Redesigning a nanobody against a DUF861 domain-containing protein

The target, from Alphaproteobacteria, has this sequence: MTETRLDYERDGTTYVGEWAADVGAWRVHYDEWEFCHVLEGVCELTPDGGAPQRYTAGDSFVIEPGFSGVWRVVEPMRKRFVVRIG

The starting nanobody is: QVQLQESGGGLVQAGGSLRLSCAKSGRGFIVLKMGWFRQAPGKEREFVAAITWLSGRANYADSVKGRFTILRDKGMNTAYLQMNSLEPEDTAVYYCAALLLPPRTTSVETFWGQGTQVTVSS

In silico complex, binder last:
């Protein structure tokens, strides 16, 4: 189960919100830039051809445009995010 | 699954009006922006209009400013394109496009409708 709440939008290019998810894993691809701040839980992002990168509550990270890989939720998590398109 | 249900096209005389609608279905997808592109025979697909979902701000191609108005109904997840003062040069297939956040990720995806024919006769 996942849940997304969109809090803010500017110029059709910047979106800010909160996302929560239960344990699971799925493929993702980002054409856009995204900043993430983990509020609770644990996730691992594994870039195609790369090693898993683990993040937990209090961590911040950026997903650069072009990222493809697997998003794995290890412990039910919540993040704040900023997506910038273009 | 996401589907964009388009309606409102047809044949109209120059100077007339048509209203296109595009309704998004699919649980868990959040609409960021919706709009229309159009493609005339032998030409590339071109931007027509778009509206942002949260703020409701509209953007238009220069060729349609003052004649077309884009509106949205957040409760129905539906965008509308009111096309007034239509000219033969507006004849094209109009494609609804939606910029969405999928239910399982915060990666952004664009979805396209099947297209709606608009024909403006002299």
């Amino acid at each position: 189960m996942t849940e997304t709440r969109l809090d803010y939008e500017r110029d059709g290019t910047t979106y800010v919100g909160e996302w929560a998810a239960d344990v699971g894993a799925w493929r993702v691809h980002y054409d856009e830039w995204e900043f993430c701040h983990v509020l609770e839980g644990v996730c691992e992002l594994t870039p195609d051809g790369g090693a898993p990168q683990r993040y937990t509550a209090g961590d911040s990270f950026v997903i650069e445009p072009g990222f493809s890989g697997v998003w794995r939720v290890v412990e039910p998590m919540r993040k704040r995010f900023v997506v910038r398109i273009g | 699954q996401v589907q964009l249900q388009e309606s409102g096209g047809g044949l109209v005389q120059a100077g007339g009006s048509l209203r296109l609608s595009c309704a998004k279905s699919g649980r868990g997808f959040i609409v960021l922006k919706m709009g229309w592109f159009r493609q005339a025979p032998g030409k590339e697909r071109e931007f027509v209009a778009a509206i942002t979902w949260l703020s409701g701000r509209a953007n238009y191609a220069d060729s349609v400013k003052g004649r077309f108005t884009i509106l949205r109904d957040k409760g129905m997840n539906t965008a509308y394109l009111q096309m007034n003062s239509l000219e033969p040069e507006d004849t094209a297939v109009y494609y609804c496009a939606a910029l969405l956040l999928p239910p399982r990720t915060t990666s952004v995806e664009t979805f396209w409708g099947q297209g709606t024919q608009v024909t403006v006769s002299s």

The site lies mostly on the target's strands, where aromatic and aliphatic side chains mix with charged ones. The nanobody's CDR1 loop meets target Thr4, Leu6 and Tyr15, and CDR2 meets Tyr8, Glu9 and Asp11. CDR3 covers a patch that includes Trp19, Trp26, Tyr30, Lys79, Phe81 and Ile85.

All structures and changes in binding described here are computed, and none is measured. Numbering is sequential along each chain and follows no antibody scheme. Every mutation is in the nanobody, and each variant is compared with its parent, the best design so far.

What happens on mutating leucine 54 to methionine, arginine 104 to glutamate and serine 107 to valine? The variant is predicted to bind better and becomes the parent. In CDR2, Met54 keeps leucine's contacts with target Tyr8 and Glu9 and also reaches Leu6 and Asp7. In CDR3, Val107 adds target Val28 to serine's contact with Tyr30, while Glu104 still lies against Trp26 but loses the backbone hydrogen bond to it. Wider nonpolar contact may help, though no single mutation can take the credit.

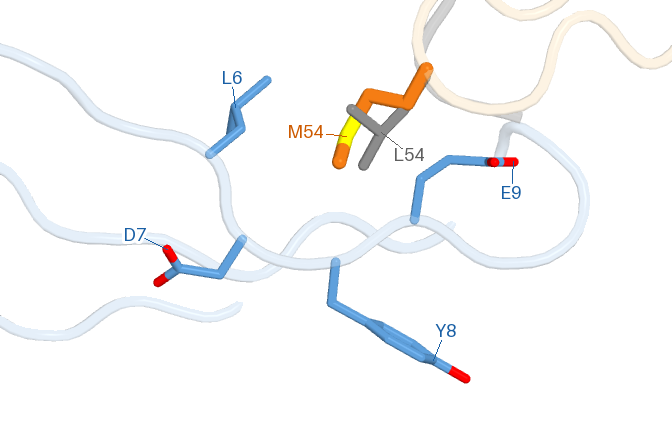
Leucine 54 to methionine beside target Leu6, Asp7, Tyr8 and Glu9, with the old side chain gray, the new one orange and the target's residues blue. The close-ups each come from a single predicted structure, whose polar contacts are dashed; only those that persist from model to model count as bonds in the text.

How does threonine 106 to asparagine fare in CDR3? It is expected to reduce affinity, so the parent stays. Threonine touches target Trp19, Lys79 and Phe81 and hydrogen bonds to Glu34 and Lys79. Asparagine keeps only Trp19 of these, turning to Trp71 and a hydrogen bond with Tyr30. Other CDR3 contacts with target Leu6, Trp26 and Val28 also go, suggesting a poorer fit for this loop.

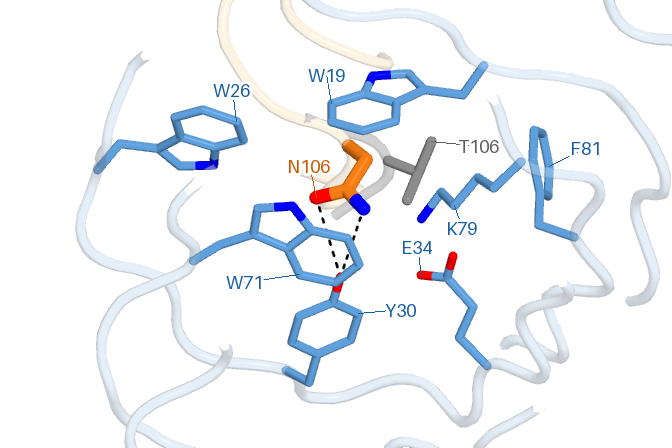
Threonine 106 to asparagine among target Trp19, Tyr30, Glu34, Trp71, Lys79 and Phe81.

What about proline 103 to threonine, in the same loop? By the model, this variant is less likely to bind and is set aside. Proline's backbone hydrogen bonds to target Thr2, and threonine adds backbone bonds to Thr4 and Trp19. Elsewhere, however, nanobody Leu32 and Ser55 lose their bonds to target Tyr15 and Glu9, and Glu104 slips from Trp26, which may outweigh the gain.

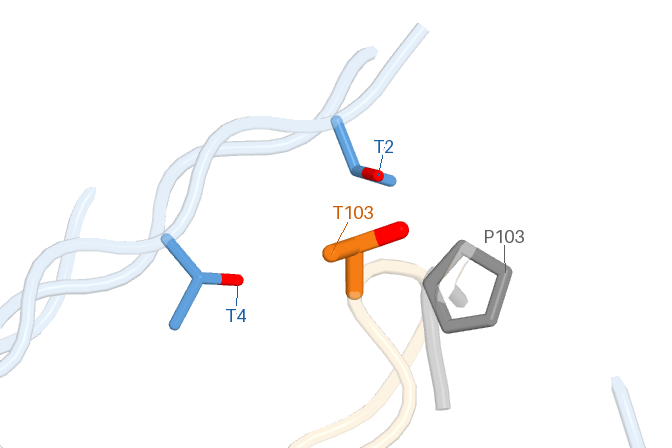
Proline 103 to threonine near target Thr2 and Thr4.

And proline 103 to aspartate? The prediction is a weaker binder, and the parent stands. The backbone bond to target Thr2 survives, but the new charge finds no partner. Nanobody Leu32 loses its bond to target Tyr15 and Leu101 leaves Leu6, apparently without compensation.

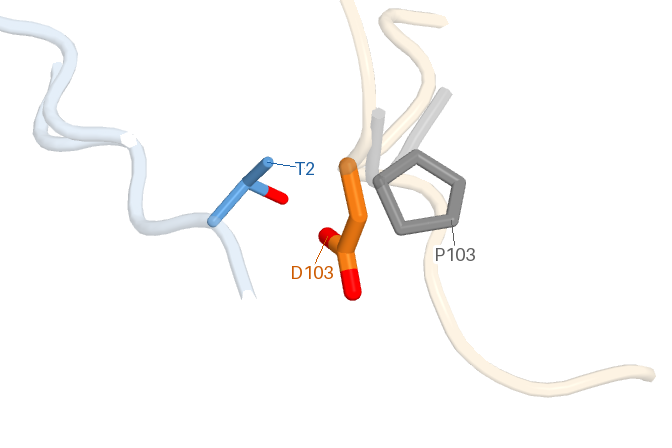
Proline 103 to aspartate near target Thr2.

What if proline 103 to threonine and threonine 106 to asparagine come together? The pair is predicted to stabilize the complex and is carried forward, although each alone is unfavorable. Thr103 keeps the backbone bond to target Thr2, adds one to Trp19 and rests on Thr4. Asn106 lies against target Trp19 and Phe81, without threonine's bonds to Glu34 and Lys79. The contacts do not fully explain the reversal, but the two positions seem coupled, perhaps through the loop's shape.

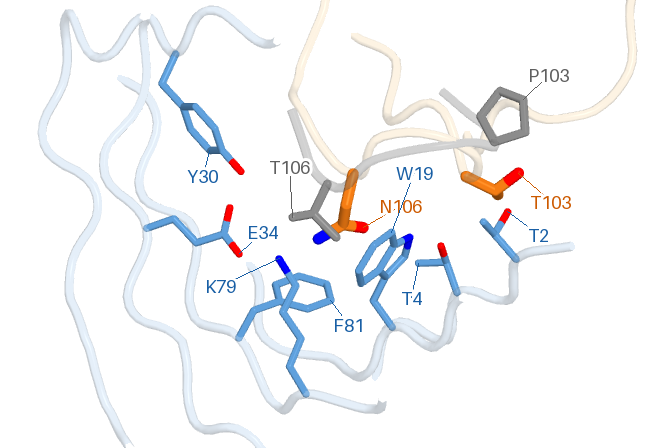
Proline 103 to threonine and threonine 106 to asparagine, with target Thr2, Thr4, Trp19, Glu34, Lys79 and Phe81.

How does CDR3 take glutamate 104 to tryptophan, asparagine 106 to leucine and valine 108 to isoleucine? The variant is predicted to bind much worse and is dropped. Trp104 engages target Thr2, which glutamate only grazes. Leu106 adds target Glu34 and Val83, and Ile108 keeps valine's contacts with Glu32 and Ile85. Meanwhile, CDR1 loses its bond to target Tyr15 and its contact with Gly12. A nonpolar leucine beside charged Glu34 may be costly, but the three effects cannot be separated.

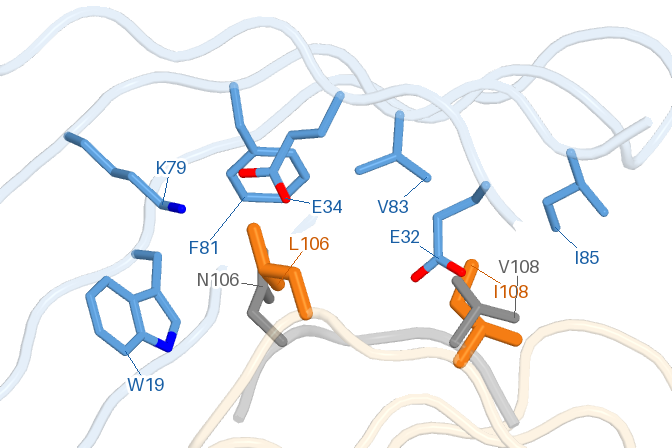
Asparagine 106 to leucine and valine 108 to isoleucine, with target Trp19, Glu32, Glu34, Phe81, Val83 and Ile85.

What follows from asparagine 106 to arginine with valine 107 to arginine? This variant is far less likely to bind, by the model, and is discarded. The parent's residues lie against target Trp19, Phe81, Val28 and Tyr30, whereas the variant cannot be placed reliably. Two long, charged side chains plausibly overfill this largely aromatic patch.

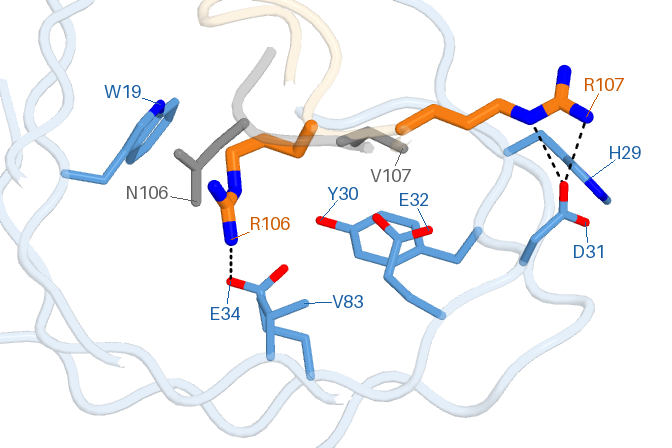
Asparagine 106 to arginine and valine 107 to arginine near target Trp19, Tyr30, Glu32 and Glu34.

In CDR2, what do methionine 54 to isoleucine and serine 55 to asparagine do? Together they are expected to reduce affinity sharply, and neither is kept. Asn55 preserves serine's hydrogen bond to target Glu9, but Ile54 touches only Glu9, giving up Leu6 and Tyr8. The shorter, branched side chain is the likelier cause, though it is not tested alone.

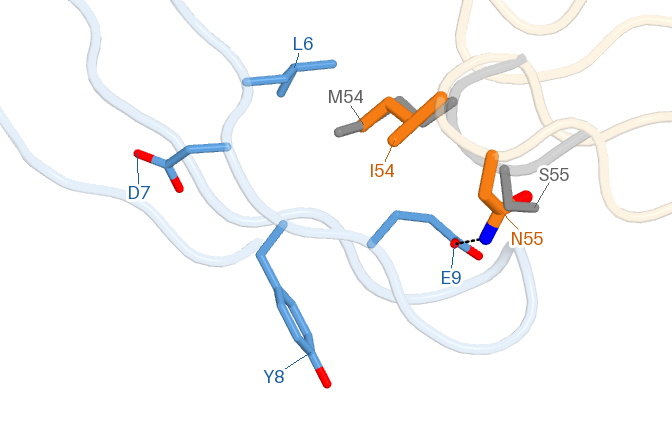
Methionine 54 to isoleucine and serine 55 to asparagine along target Leu6, Asp7, Tyr8 and Glu9.

What is the effect of leucine 32 to glutamate in CDR1? A much weaker binder is predicted, leaving the parent in place. Leucine sits against target Tyr15 and bonds to it through the backbone, while the glutamate variant has no dependable modelled position. Putting a negative charge against an aromatic ring, near target Glu9, is probably unfavorable.

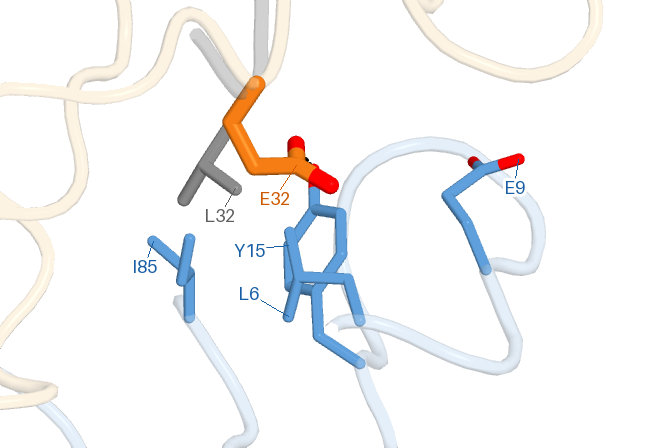
Leucine 32 to glutamate near target Leu6, Glu9, Tyr15 and Ile85.

How does proline 102 to serine affect things in CDR3? It is expected to enhance affinity, giving a new parent. Neither residue touches the target consistently, but the neighbors gain: Leu101 meets target Leu6, the Thr103 backbone bonds to Thr4, and Asn106 bonds to Lys79. Removing proline's ring may let the loop settle more closely.

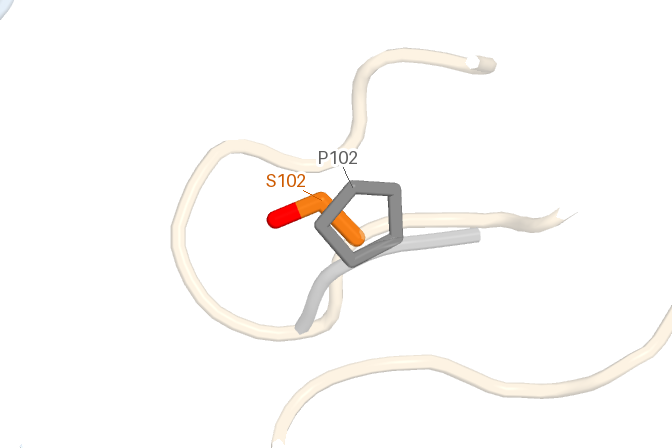
Proline 102 to serine, with no target residue close enough to be drawn.

What of leucine 99 to isoleucine, also in CDR3? The variant is predicted to bind better and takes over as parent. Both side chains rest on target Ile85, and the only contact change is a lost hydrogen bond from nanobody Lys33 to the backbone of target Gly12. The contacts do not account for the gain.

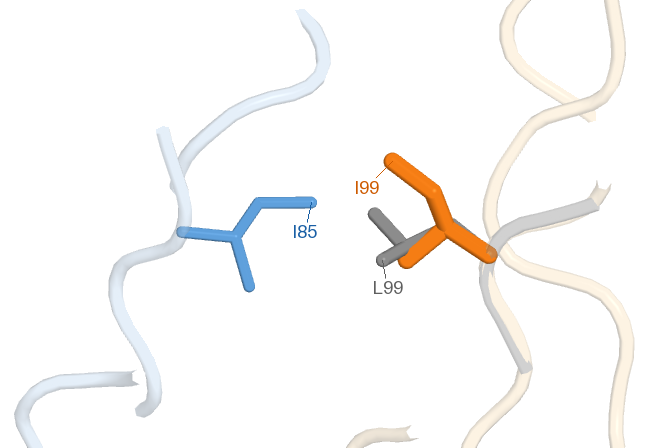
Leucine 99 to isoleucine beside target Ile85.

How does asparagine 106 to serine compare? The model makes it less likely to bind, so asparagine stays. Serine still touches target Trp19 and hydrogen bonds to Lys79, but no longer packs against Lys79 or Phe81. It seems too small to fill the space.

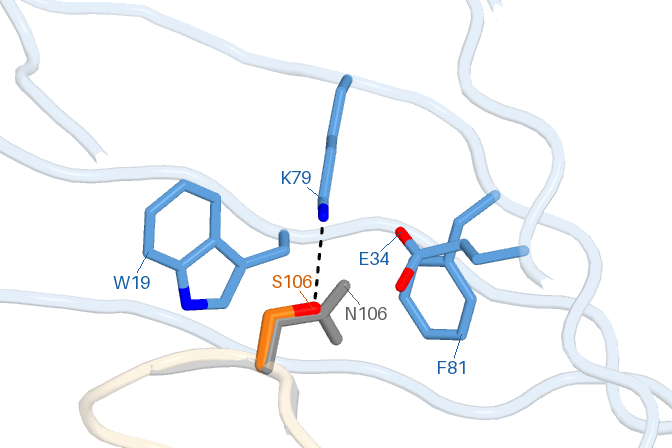
Asparagine 106 to serine among target Trp19, Glu34, Lys79 and Phe81.

What does methionine 54 to leucine, restoring the starting residue, do? It is predicted to destabilize the complex and is not kept. Leucine holds target Tyr8 and Glu9 but misses Leu6, and nanobody Lys33 leaves target Gly12. This isolates position 54 and suggests that methionine's longer reach matters.

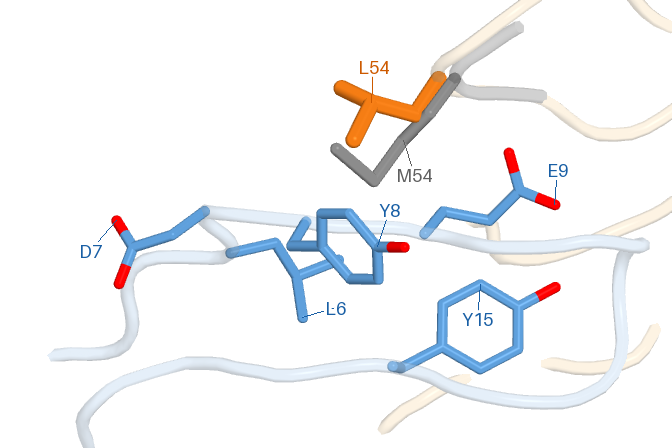
Methionine 54 to leucine with target Leu6, Tyr8, Glu9 and Tyr15.

What results from threonine 105 to leucine with valine 108 to threonine in CDR3? The variant is expected to be a far weaker binder and is set aside. Leu105 adds target Val28 to threonine's contact with Trp26, and Thr108 keeps valine's contacts while adding a hydrogen bond to Glu32. However, Asn106 trades target Lys79 for Glu34, and Lys33 leaves Gly12. That shift, or a hydroxyl beside nonpolar target Ile85, may contribute, though the contacts hardly explain so large a drop.

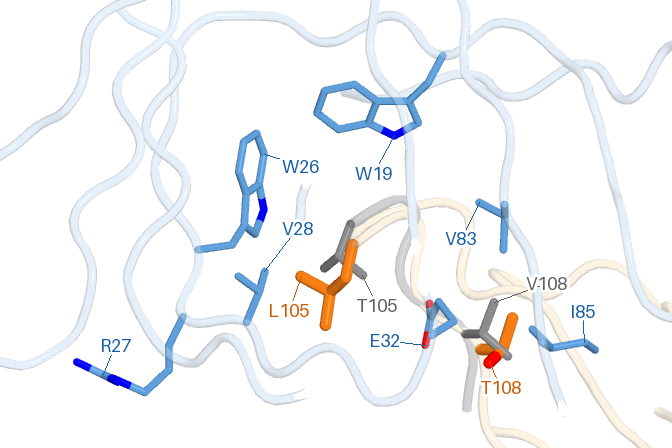
Threonine 105 to leucine and valine 108 to threonine, with target Trp26, Val28, Glu32 and Ile85.

What happens with serine 55 to arginine, asparagine 106 to isoleucine and valine 108 to arginine? The variant is predicted to bind far worse, and the parent remains. Ser55 only brushes target Glu9, but Asn106 holds Trp19, Lys79 and Phe81, and Val108 holds Glu32 and Ile85. With the mutations, no trustworthy complex emerges. Nearby acidic residues evidently do not guarantee a place for arginine, although any of the three could be responsible.

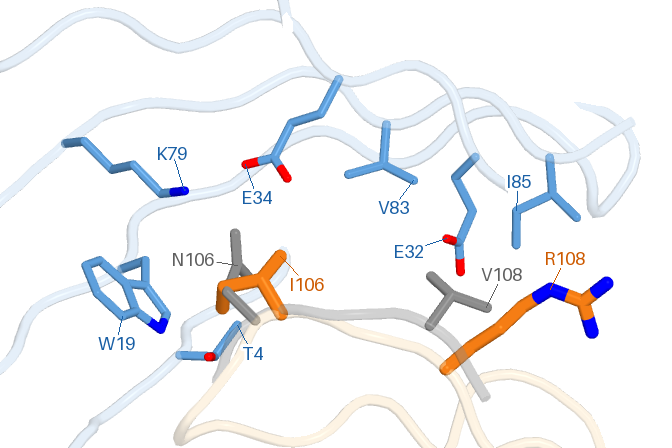
Asparagine 106 to isoleucine and valine 108 to arginine near target Trp19, Glu32, Glu34, Lys79 and Ile85.

And asparagine 106 to lysine on its own? It is expected to reduce affinity greatly and is discarded. Asparagine fits against target Trp19 and Phe81 and bonds to Lys79, while the lysine variant finds no convincing placement. Extra length and a positive charge beside target Lys79 probably outweigh any attraction to Glu34.

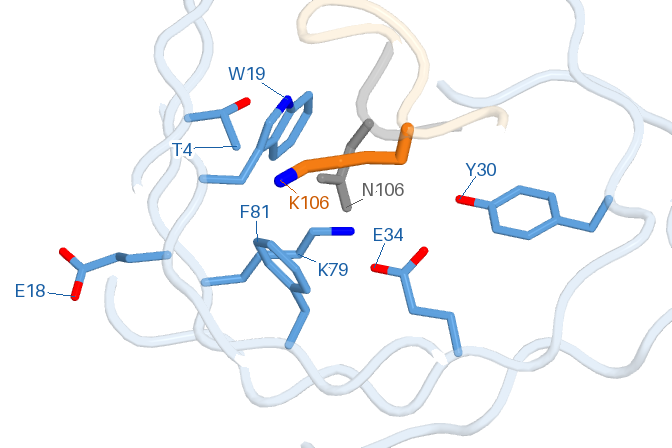
Asparagine 106 to lysine among target Trp19, Tyr30, Glu34, Lys79 and Phe81.

How does leucine 32 to tryptophan fare? By the model, it is much less likely to bind, so leucine stays. Leucine's fit against target Tyr15 gives way to an uncertain arrangement. Tryptophan is also hydrophobic, which points to its bulk as the problem.

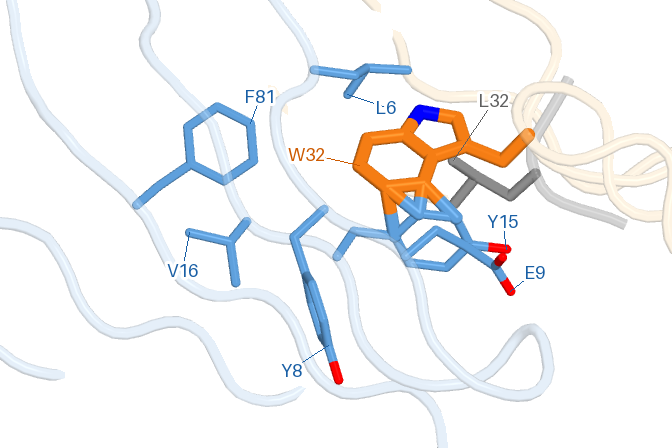
Leucine 32 to tryptophan near target Leu6, Tyr8, Tyr15 and Phe81.

What about leucine 32 to valine? It is predicted to destabilize the complex strongly and is not kept. Valine preserves the packing and backbone bond with target Tyr15, but the interface rearranges. Nanobody Lys33 leaves target Gly12, Ile99 leaves Ile85 and Thr103 loses its bond to Thr4, despite new CDR3 contacts with Val28, Tyr30 and Glu34. Leucine's size and shape may set how the nanobody sits.

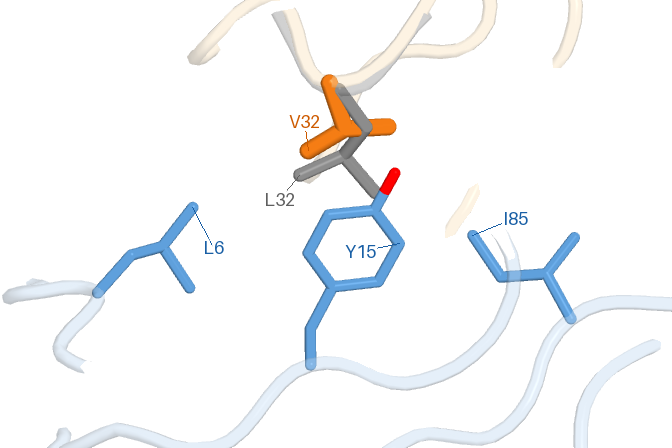
Leucine 32 to valine with target Leu6, Tyr15 and Ile85.

The best design overall carries Met54, Ile99, Ser102, Thr103, Glu104, Asn106 and Val107. It is predicted to bind far better than the starting nanobody, with a confidently modelled interface.

Its sequence is: QVQLQESGGGLVQAGGSLRLSCAKSGRGFIVLKMGWFRQAPGKEREFVAAITWMSGRANYADSVKGRFTILRDKGMNTAYLQMNSLEPEDTAVYYCAAILLSTETNVVETFWGQGTQVTVSS

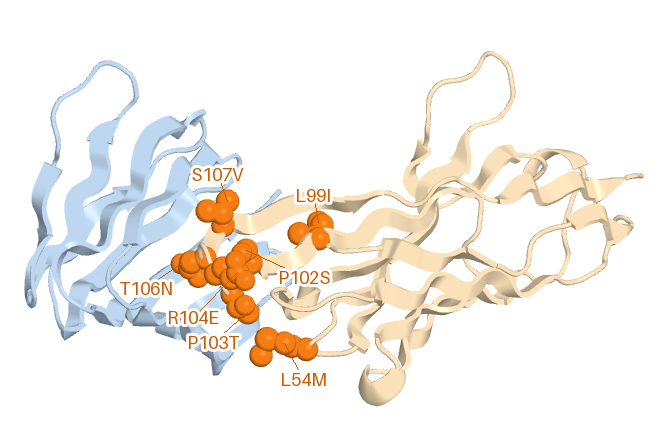
The whole final complex, with the target pale blue, the nanobody pale orange and side chains that differ from the start as orange spheres.

For this target, the predictions favor close-fitting nonpolar side chains: leucine at nanobody position 32 against target Tyr15, methionine at 54 reaching Leu6, and isoleucine at 99 on Ile85. The best design also has valines at 107, against target Val28 and Tyr30, and at 108, against Glu32 and Ile85, plus a salt bridge from Arg57 to target Asp11, though none is tested alone.

In CDR3, the predictions favor serine over proline at 102, and threonine at 103, bonded through its backbone to target Thr2, Thr4 and Trp19, when paired with asparagine at 106. Position 106 appears to need a neutral, polar side chain large enough to meet target Trp19, Lys79 and Phe81. They disfavor charge or a change of size at 32, shorter branched residues at 54, and long positive side chains at 106 through 108. Added contacts are a poor guide when others are lost across the interface.